# Mutating a nanobody against a ubiquinone biosynthesis O-methyltransferase

The target, an alphaproteobacterial ubiquinone biosynthesis O-methyltransferase: MPNKDNVNKNEIKKFSDLAEEWWNESGKFKPLHDINPIRIKYIKENLINYFNIKNTTSKPLANLKILDIGCGGGLLSVPMARLGADITGIDPSEKNIKIAKQYIKENNIKVDYQCTSTTKLIKTYSNKFDIVLNMEVVEHVDNLEDFLFECSKLVKKNGIIFISTMNKTLKSLIQAKFAAEYILRWLPIGTHDWNKFVKPEELIRIMDNNDFKILDIKGMSYNLIKKEWFLSDKLDVNYLVCFIK

The starting nanobody: QVQLQESGGGLVQAGGSLRLSCAASGNILFINRMGWYRQAPGKERELVASILGIVKTDYADSVKGRFTISRDNAKNTVYLQMNSLKPEDTAVYYCAAKQFEIDPDTYRVTLGTFYWGQGTQVTVSS

Co-folded model of the target and the binder:
Amino acid sequence: MPNKDNVNKNEIKKFSDLAEEWWNESGKFKPLHDINPIRIKYIKENLINYFNIKNTTSKPLANLKILDIGCGGGLLSVPMARLGADITGIDPSEKNIKIAKQYIKENNIKVDYQCTSTTKLIKTYSNKFDIVLNMEVVEHVDNLEDFLFECSKLVKKNGIIFISTMNKTLKSLIQAKFAAEYILRWLPIGTHDWNKFVKPEELIRIMDNNDFKILDIKGMSYNLIKKEWFLSDKLDVNYLVCFIK
Amino acid sequence: QVQLQESGGGLVQAGGSLRLSCAASGNILFINRMGWYRQAPGKERELVASILGIVKTDYADSVKGRFTISRDNAKNTVYLQMNSLKPEDTAVYYCAAKQFEIDPDTYRVTLGTFYWGQGTQVTVSS
């Protein structure tokens, strides 16, 4: 009979191989790796400024509790943990969570990953987080207002929520095919629906109704000469926004 | 379209303290900077203290260590705690704010002009 150790070894190797593929900067997930540095920069700089953190330590986010909604394989959760944050990552995909857990086990990183939803999480985690990351998620939810209300219940008073998403413009419609191929692969059988893209003025209105004030907003633009992404004042395709409760 | 309402000015003896408040209201999309300026008779308006973005503070050299600016983001309100007041601090104190604007056609973010309050008199007697 096959040894239980052999079956366990095959399962471990399966998710180890998937974690290696996910974290290969030149592989299938290259588009996510390409934008990740500017997303990390945006989050880090705003948190340092807001909490008046002295940026003289390798762990500037120590003592901050962060929730990463739609964490996927952990491309944002892991950097936040390395910066010292107490990070919880949630994703509805059991496969993504297993991949993320395997990676942190192999690399000795502490992240609390859960296969769950915001609807379930608010039952036990009301007002528990200093920061909520809602990166590339809002365009894929069925009811935007209900989802953002749930997110608002997870954030402490004077806490921060970061949201990034596509803008609803003609330019973003043209680029949606590109984004679906490179950036938004965590959604089930995910077709991009441009009609679900959210204009920044609509997002700001909804968040204001949840008692959040906008603190900063930027776009992500691509420099064709330098072949790199950068933060810009153009929101015509996409935007990153920082809200305070 | 943004209105700034100051309060807390008045007459105080040297060495005393005052706390100024400024509340922003109206069509507020996104306030980038709030702060306090002052203008003594015959002088130009000068920066006293400001908060840029989330928490970045900036102070005039003449008030460092004596004045503290703080912000209540939920109320869009900024405060100036003025301690160890000197006769040289006598001025009209103005609240100022700048907000970002989003062009509805191009979606370019721009930094708007300053909005100013009406001012509140602070008089420090010797």

Numbering is sequential along each chain, not by antibody convention. All structures and binding changes come from computational prediction, not measurement.

The site spans target helix residues such as Y50 and E201, a strand carrying I214 and I217, and the D233–D236 loop. The nanobody approaches through its three binding loops, CDR1 to CDR3. Each trial mutates the baseline, the best binder so far.

## Trial 1: L52K and Y107K

Probably, L52K with Y107K leaves the binder holding the target less tightly. CDR2's L52 has no steady contact, but CDR3's Y107 rests against target N167, T169, P200, E201, L235 and D236 and hydrogen-bonds to K199 and E201. The variant has no reliable placement. Losing the ring is a plausible cause, though two mutations are involved.

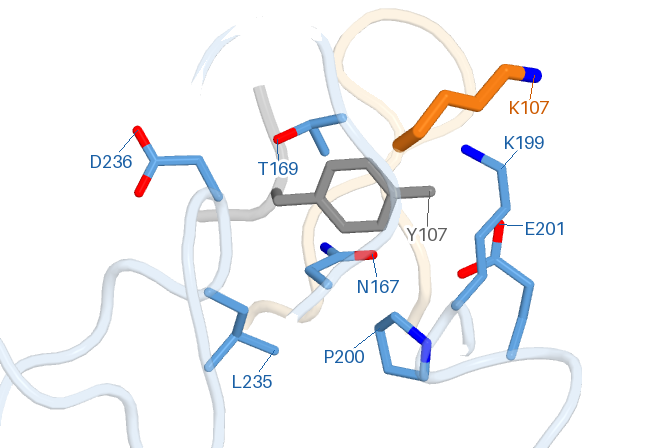
Y107K overlaid on the earlier pose near target K199, E201 and L235, with the old side chain gray, the new orange and target residues blue. Throughout, dashed lines are the polar contacts of just the one model drawn; the description keeps to bonds found in a majority of the models.

## Trial 2: L29I and I102L

Computationally, L29I with I102L compares unfavorably with the baseline. CDR1's L29 grazes target I204 and I214, while CDR3's I102 leans on target L235. Both swaps merely move a branch, yet the docking becomes uncertain, and neither can be blamed individually.

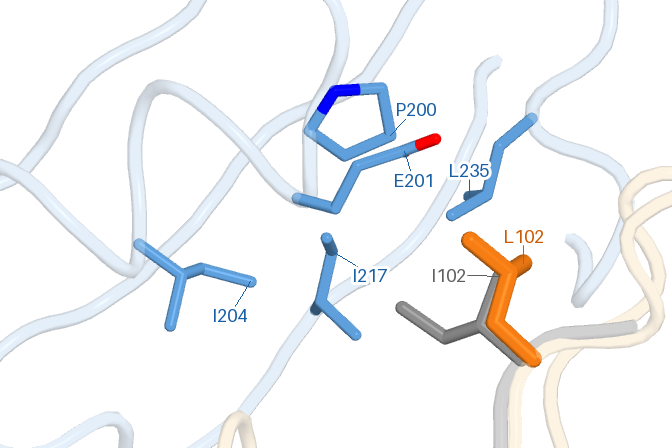
I102L beside target P200, I204 and L235.

## Trial 3: Y107N

For Y107N, the predicted verdict is an impaired binder. No dependable pose emerges. Asparagine can hydrogen-bond, but is presumably too short and small to replace tyrosine's reach and broad face.

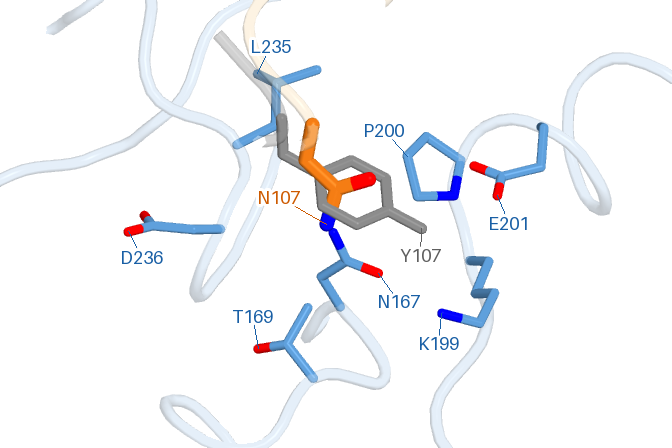
Y107N overlaid on the earlier pose near target K199, P200 and E201.

## Trial 4: V55I, Y107E and R108N

Together, V55I, Y107E and R108N probably weaken binding. In the baseline, CDR2's V55 touches target Y50, and CDR3's R108 lies against the like-charged target K234. Asparagine would relieve that repulsion, but E107 puts an acid near target E201 and D236. The variant finds no convincing position, and the three effects cannot be separated.

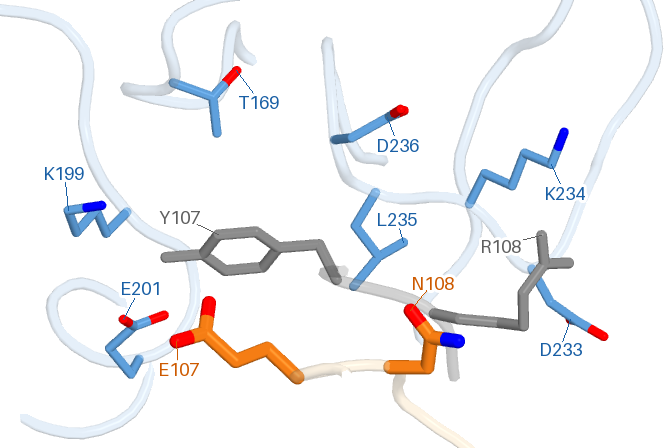
Y107E and R108N overlaid on the earlier pose near target E201, K234 and D236.

## Trial 5: Y107V

The binder carrying Y107V is computed to fare worse than the baseline. Its placement is uncertain. Valine is hydrophobic but lacks both ring and hydroxyl, so it likely cannot span the patch tyrosine covers.

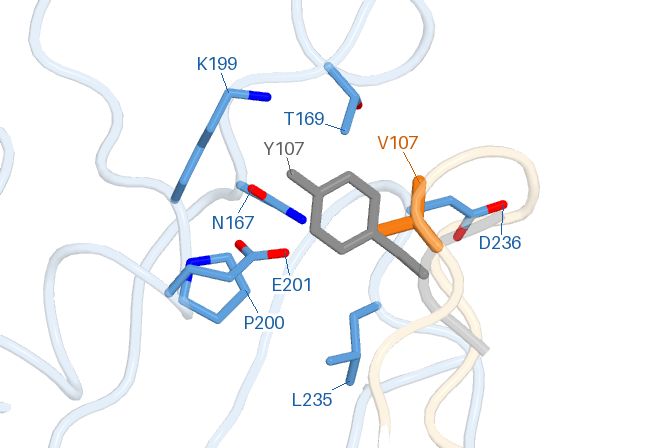
Y107V among target N167, T169, P200 and L235.

## Trial 6: K56R

The prediction for K56R is a roughly equivalent binder. At this CDR2 position, both lysine and arginine only brush target N49. Exchanging long, positive side chains at the rim apparently matters little, and the baseline keeps K56.

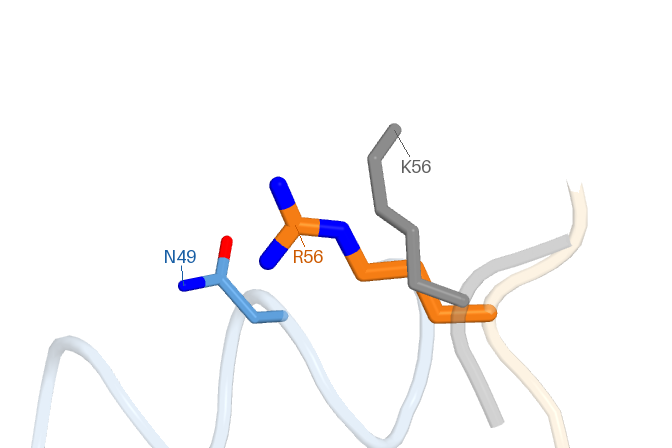
K56R beside target N49, with the old binder overlaid on the new pose.

## Trial 7: K56Y and I102F

K56Y with I102F likely loosens the binder's hold. Aromatic rings replace a lysine skimming target N49 and an isoleucine touching target L235, and the pose becomes unreliable. Crowding at 102 is possible, but neither mutation is tested alone.

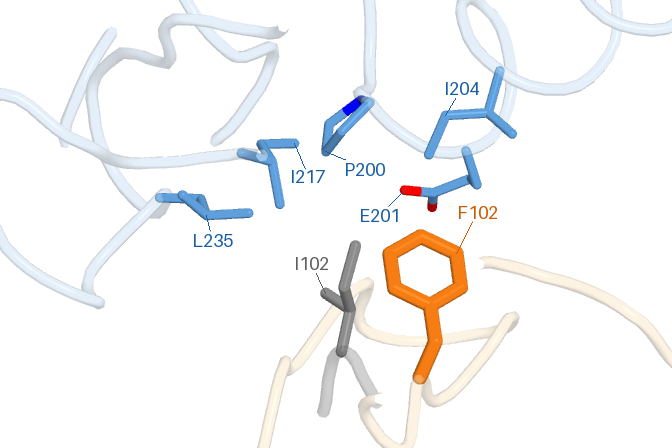
I102F overlaid on the earlier pose near target P200, I204 and L235.

## Trial 8: Y107I

In the calculations, Y107I falls short of the baseline. Again no trustworthy arrangement appears. Isoleucine offers more surface than valine, but still no flat ring or side-chain hydrogen bonds. The starting sequence remains the baseline.

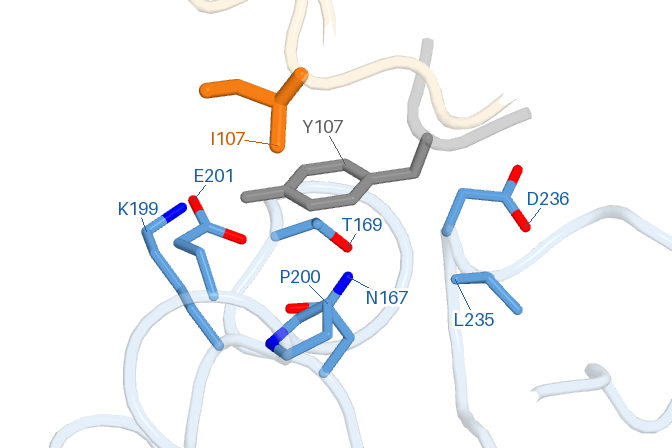
Y107I overlaid on the earlier pose near target K199, E201 and L235.

## Trial 9: L29Q

For L29Q, the predicted verdict is a greatly improved binder. Where leucine grazes target I204 and I214, glutamine settles against I204 and R205, perhaps because its polar tip suits that partly charged surface.

The pose also shifts. Binder K56 gains a hydrogen bond to target Y50's backbone, and framework R71 meets target K213 despite their like charges. Binder F30 leaves target I214, and binder V55 leaves target Y50. The gain may belong to this whole rearrangement. L29Q joins the baseline.

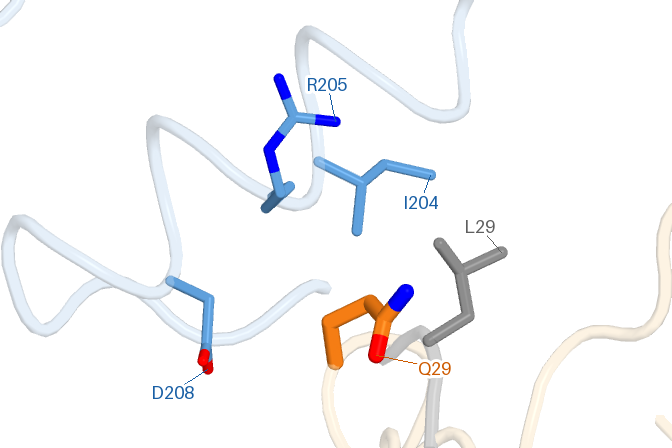
L29Q near target I204, R205 and D208, with the old binder overlaid on the new pose.

## Trial 10: N32W and F100H

Probably, N32W with F100H leaves binding far weaker. CDR1's N32 lightly touches target I214 and L215, while CDR3's F100 lies along the target strand from I214 to I217. The variant has no credible pose. Tryptophan may crowd the strand, or the more polar histidine may suit it poorly.

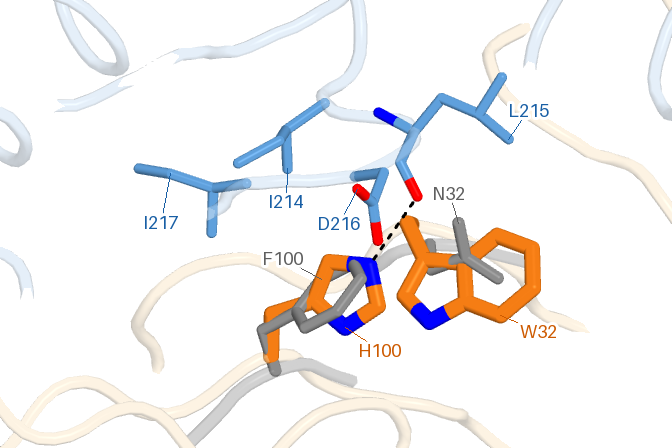
F100H and N32W beside target I214, L215, D216 and I217.

## Trial 11: Y107L

Computationally, Y107L binds less well than the baseline. Leucine keeps the backbone hydrogen bond to target L235 and touches T169 and D236, but loses tyrosine's other contacts, including the bonds to K199 and E201. Framework N73 also loses hydrogen bonds to target D211 and K213. Backbone pairing alone seems insufficient.

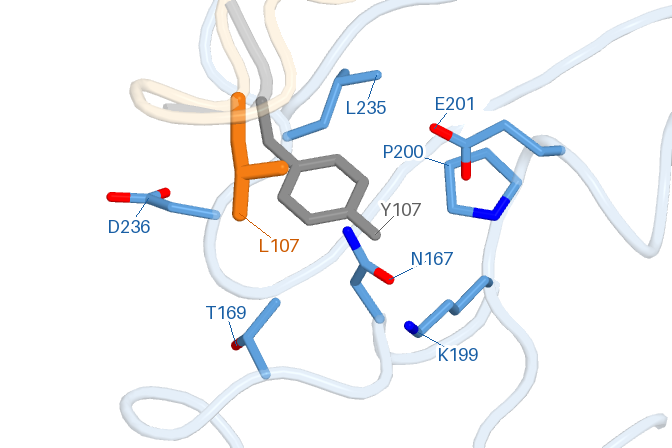
Y107L among target T169, E201, L235 and D236.

## Trial 12: V55I

V55I on its own yields a predicted improvement. Valine now touches target K157 and N158, whereas isoleucine reaches Y50, N158 and I244, so the extra carbon plausibly finds more hydrophobic surface.

Binder I54 gains contact with target N158, and framework N76 hydrogen-bonds to target K213. These apparently offset losing the binder's K56 bond to target Y50, R71 contact with K213 and N73 bond to D211. V55I is kept, a benefit that trial 4's combination did not reveal.

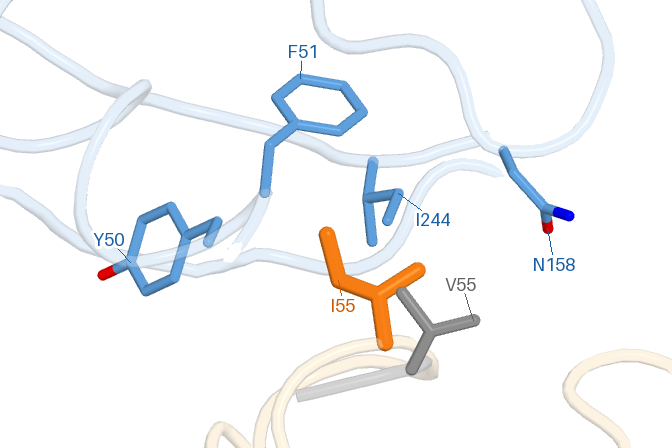
V55I near target Y50, F51, N158 and I244, with the old binder overlaid on the new pose.

## Trial 13: I102V

I102V is expected to leave the binder holding far less tightly. Isoleucine sits against target P200 and L235, while valine loses both and only skims I204. Removing one carbon seems to undo a close hydrophobic fit.

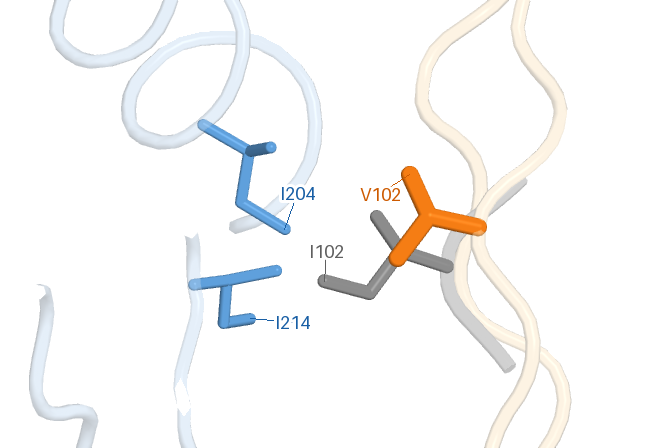
I102V near target I204 and I214, with the old binder overlaid on the new pose.

## Trial 14: Y107L

Made on the baseline containing I55, Y107L again compares unfavorably in the model. Leucine retains only the backbone bond to target L235 and contact with D236. Binder N32 picks up target I214, apparently too little to replace tyrosine's network.

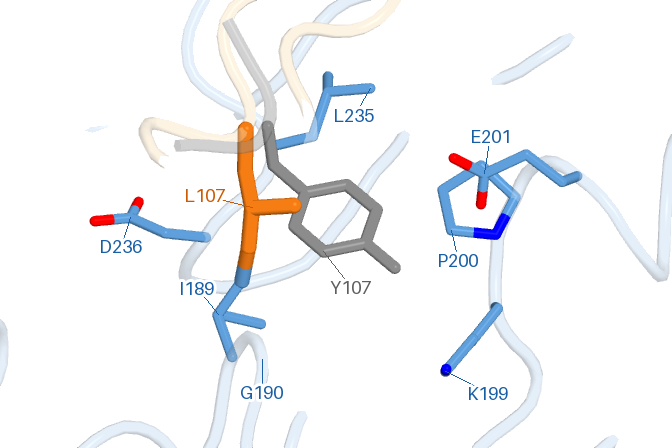
Y107L near target K199, E201, L235 and D236.

## Trial 15: I28T, Q29A and F30L

For I28T, Q29A and F30L together, the predicted verdict is an improved binder. All three CDR1 side chains shrink. T28 brushes target K213, where isoleucine has no steady contact. A29 keeps glutamine's contact with target D208 but not I204, and L30 touches I204 as phenylalanine does. Binder I102 loses target P200.

These contacts do not explain the gain, and no single mutation can take credit. All three are carried forward.

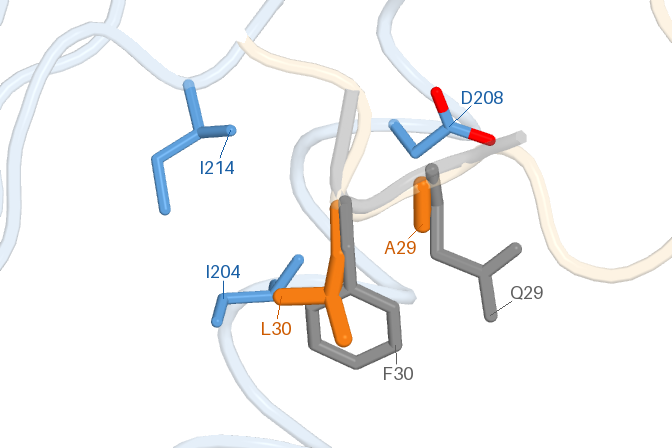
Q29A and F30L beside target I204, D208 and I214.

## Trial 16: N32P and I54T

N32P with I54T probably tightens binding. P32 trades asparagine's hydrogen bond to target L215's backbone for packing against that residue, which binder F100 no longer touches. In CDR2, I54 only grazes target N158, I244 and K245, whereas T54 hydrogen-bonds to Y50 and N158. The backbones of binder T54 and I55 also bond to target Y50.

The new polar network may help, as may proline's rigidity, but their shares are unknown. Both mutations are kept.

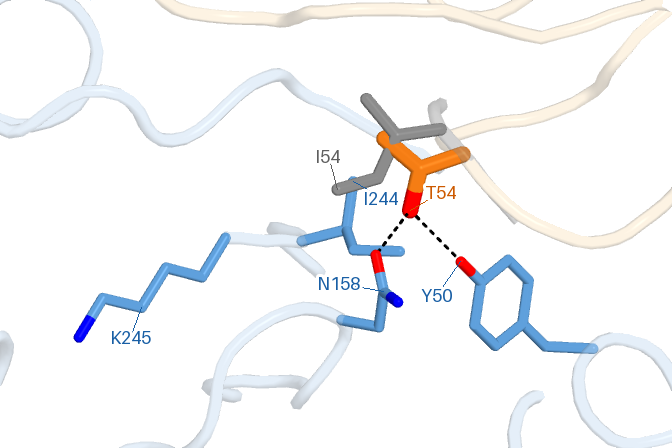
I54T among target Y50, N158, I244 and K245.

## The final design

The best design carries I28T, Q29A, F30L, N32P, I54T and V55I. It is predicted to bind far better than the start, with a confidently modelled interface.

Its sequence: QVQLQESGGGLVQAGGSLRLSCAASGNTALIPRMGWYRQAPGKERELVASILGTIKTDYADSVKGRFTISRDNAKNTVYLQMNSLKPEDTAVYYCAAKQFEIDPDTYRVTLGTFYWGQGTQVTVSS

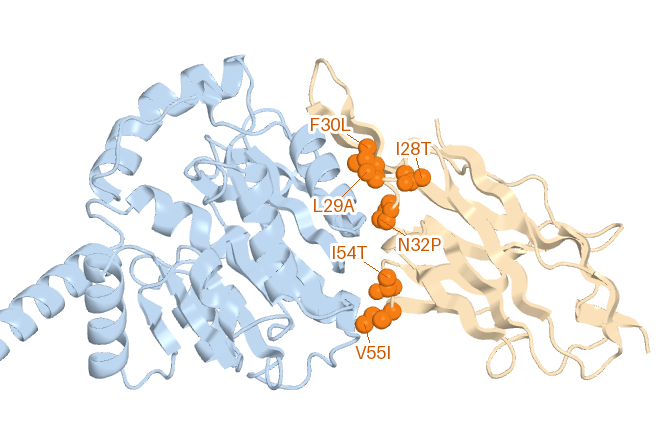
The final complex, with the target pale blue, the binder pale orange and side chains differing from the start as orange spheres.

## What this target wants from a binder

The predictions favor a CDR3 anchored by Y107, whose ring covers the patch around target P200 and L235 while the residue hydrogen-bonds to K199 and E201. They also favor isoleucine at 102, against target L235. In the final model, binder F100 covers the target's I214–I217 strand, V109 pairs backbones with target D233, and R108 forms a salt bridge to D233, though none of these three is tested alone.

In CDR2, the predictions favor isoleucine at 55 against target Y50, F51 and N158, beside a hydrogen-bonding threonine at 54. Position 56 accepted lysine or arginine in the starting pose. In CDR1, they favor compact A29, L30 and P32 against target D208, I204 and L215, respectively. Support for these and T54 comes from combined mutations.

The clearest things to avoid are trading Y107 for a smaller aliphatic or polar residue and shortening I102 to valine. Every variant altering either position is predicted to bind worse, as is the pairing of N32W with F100H.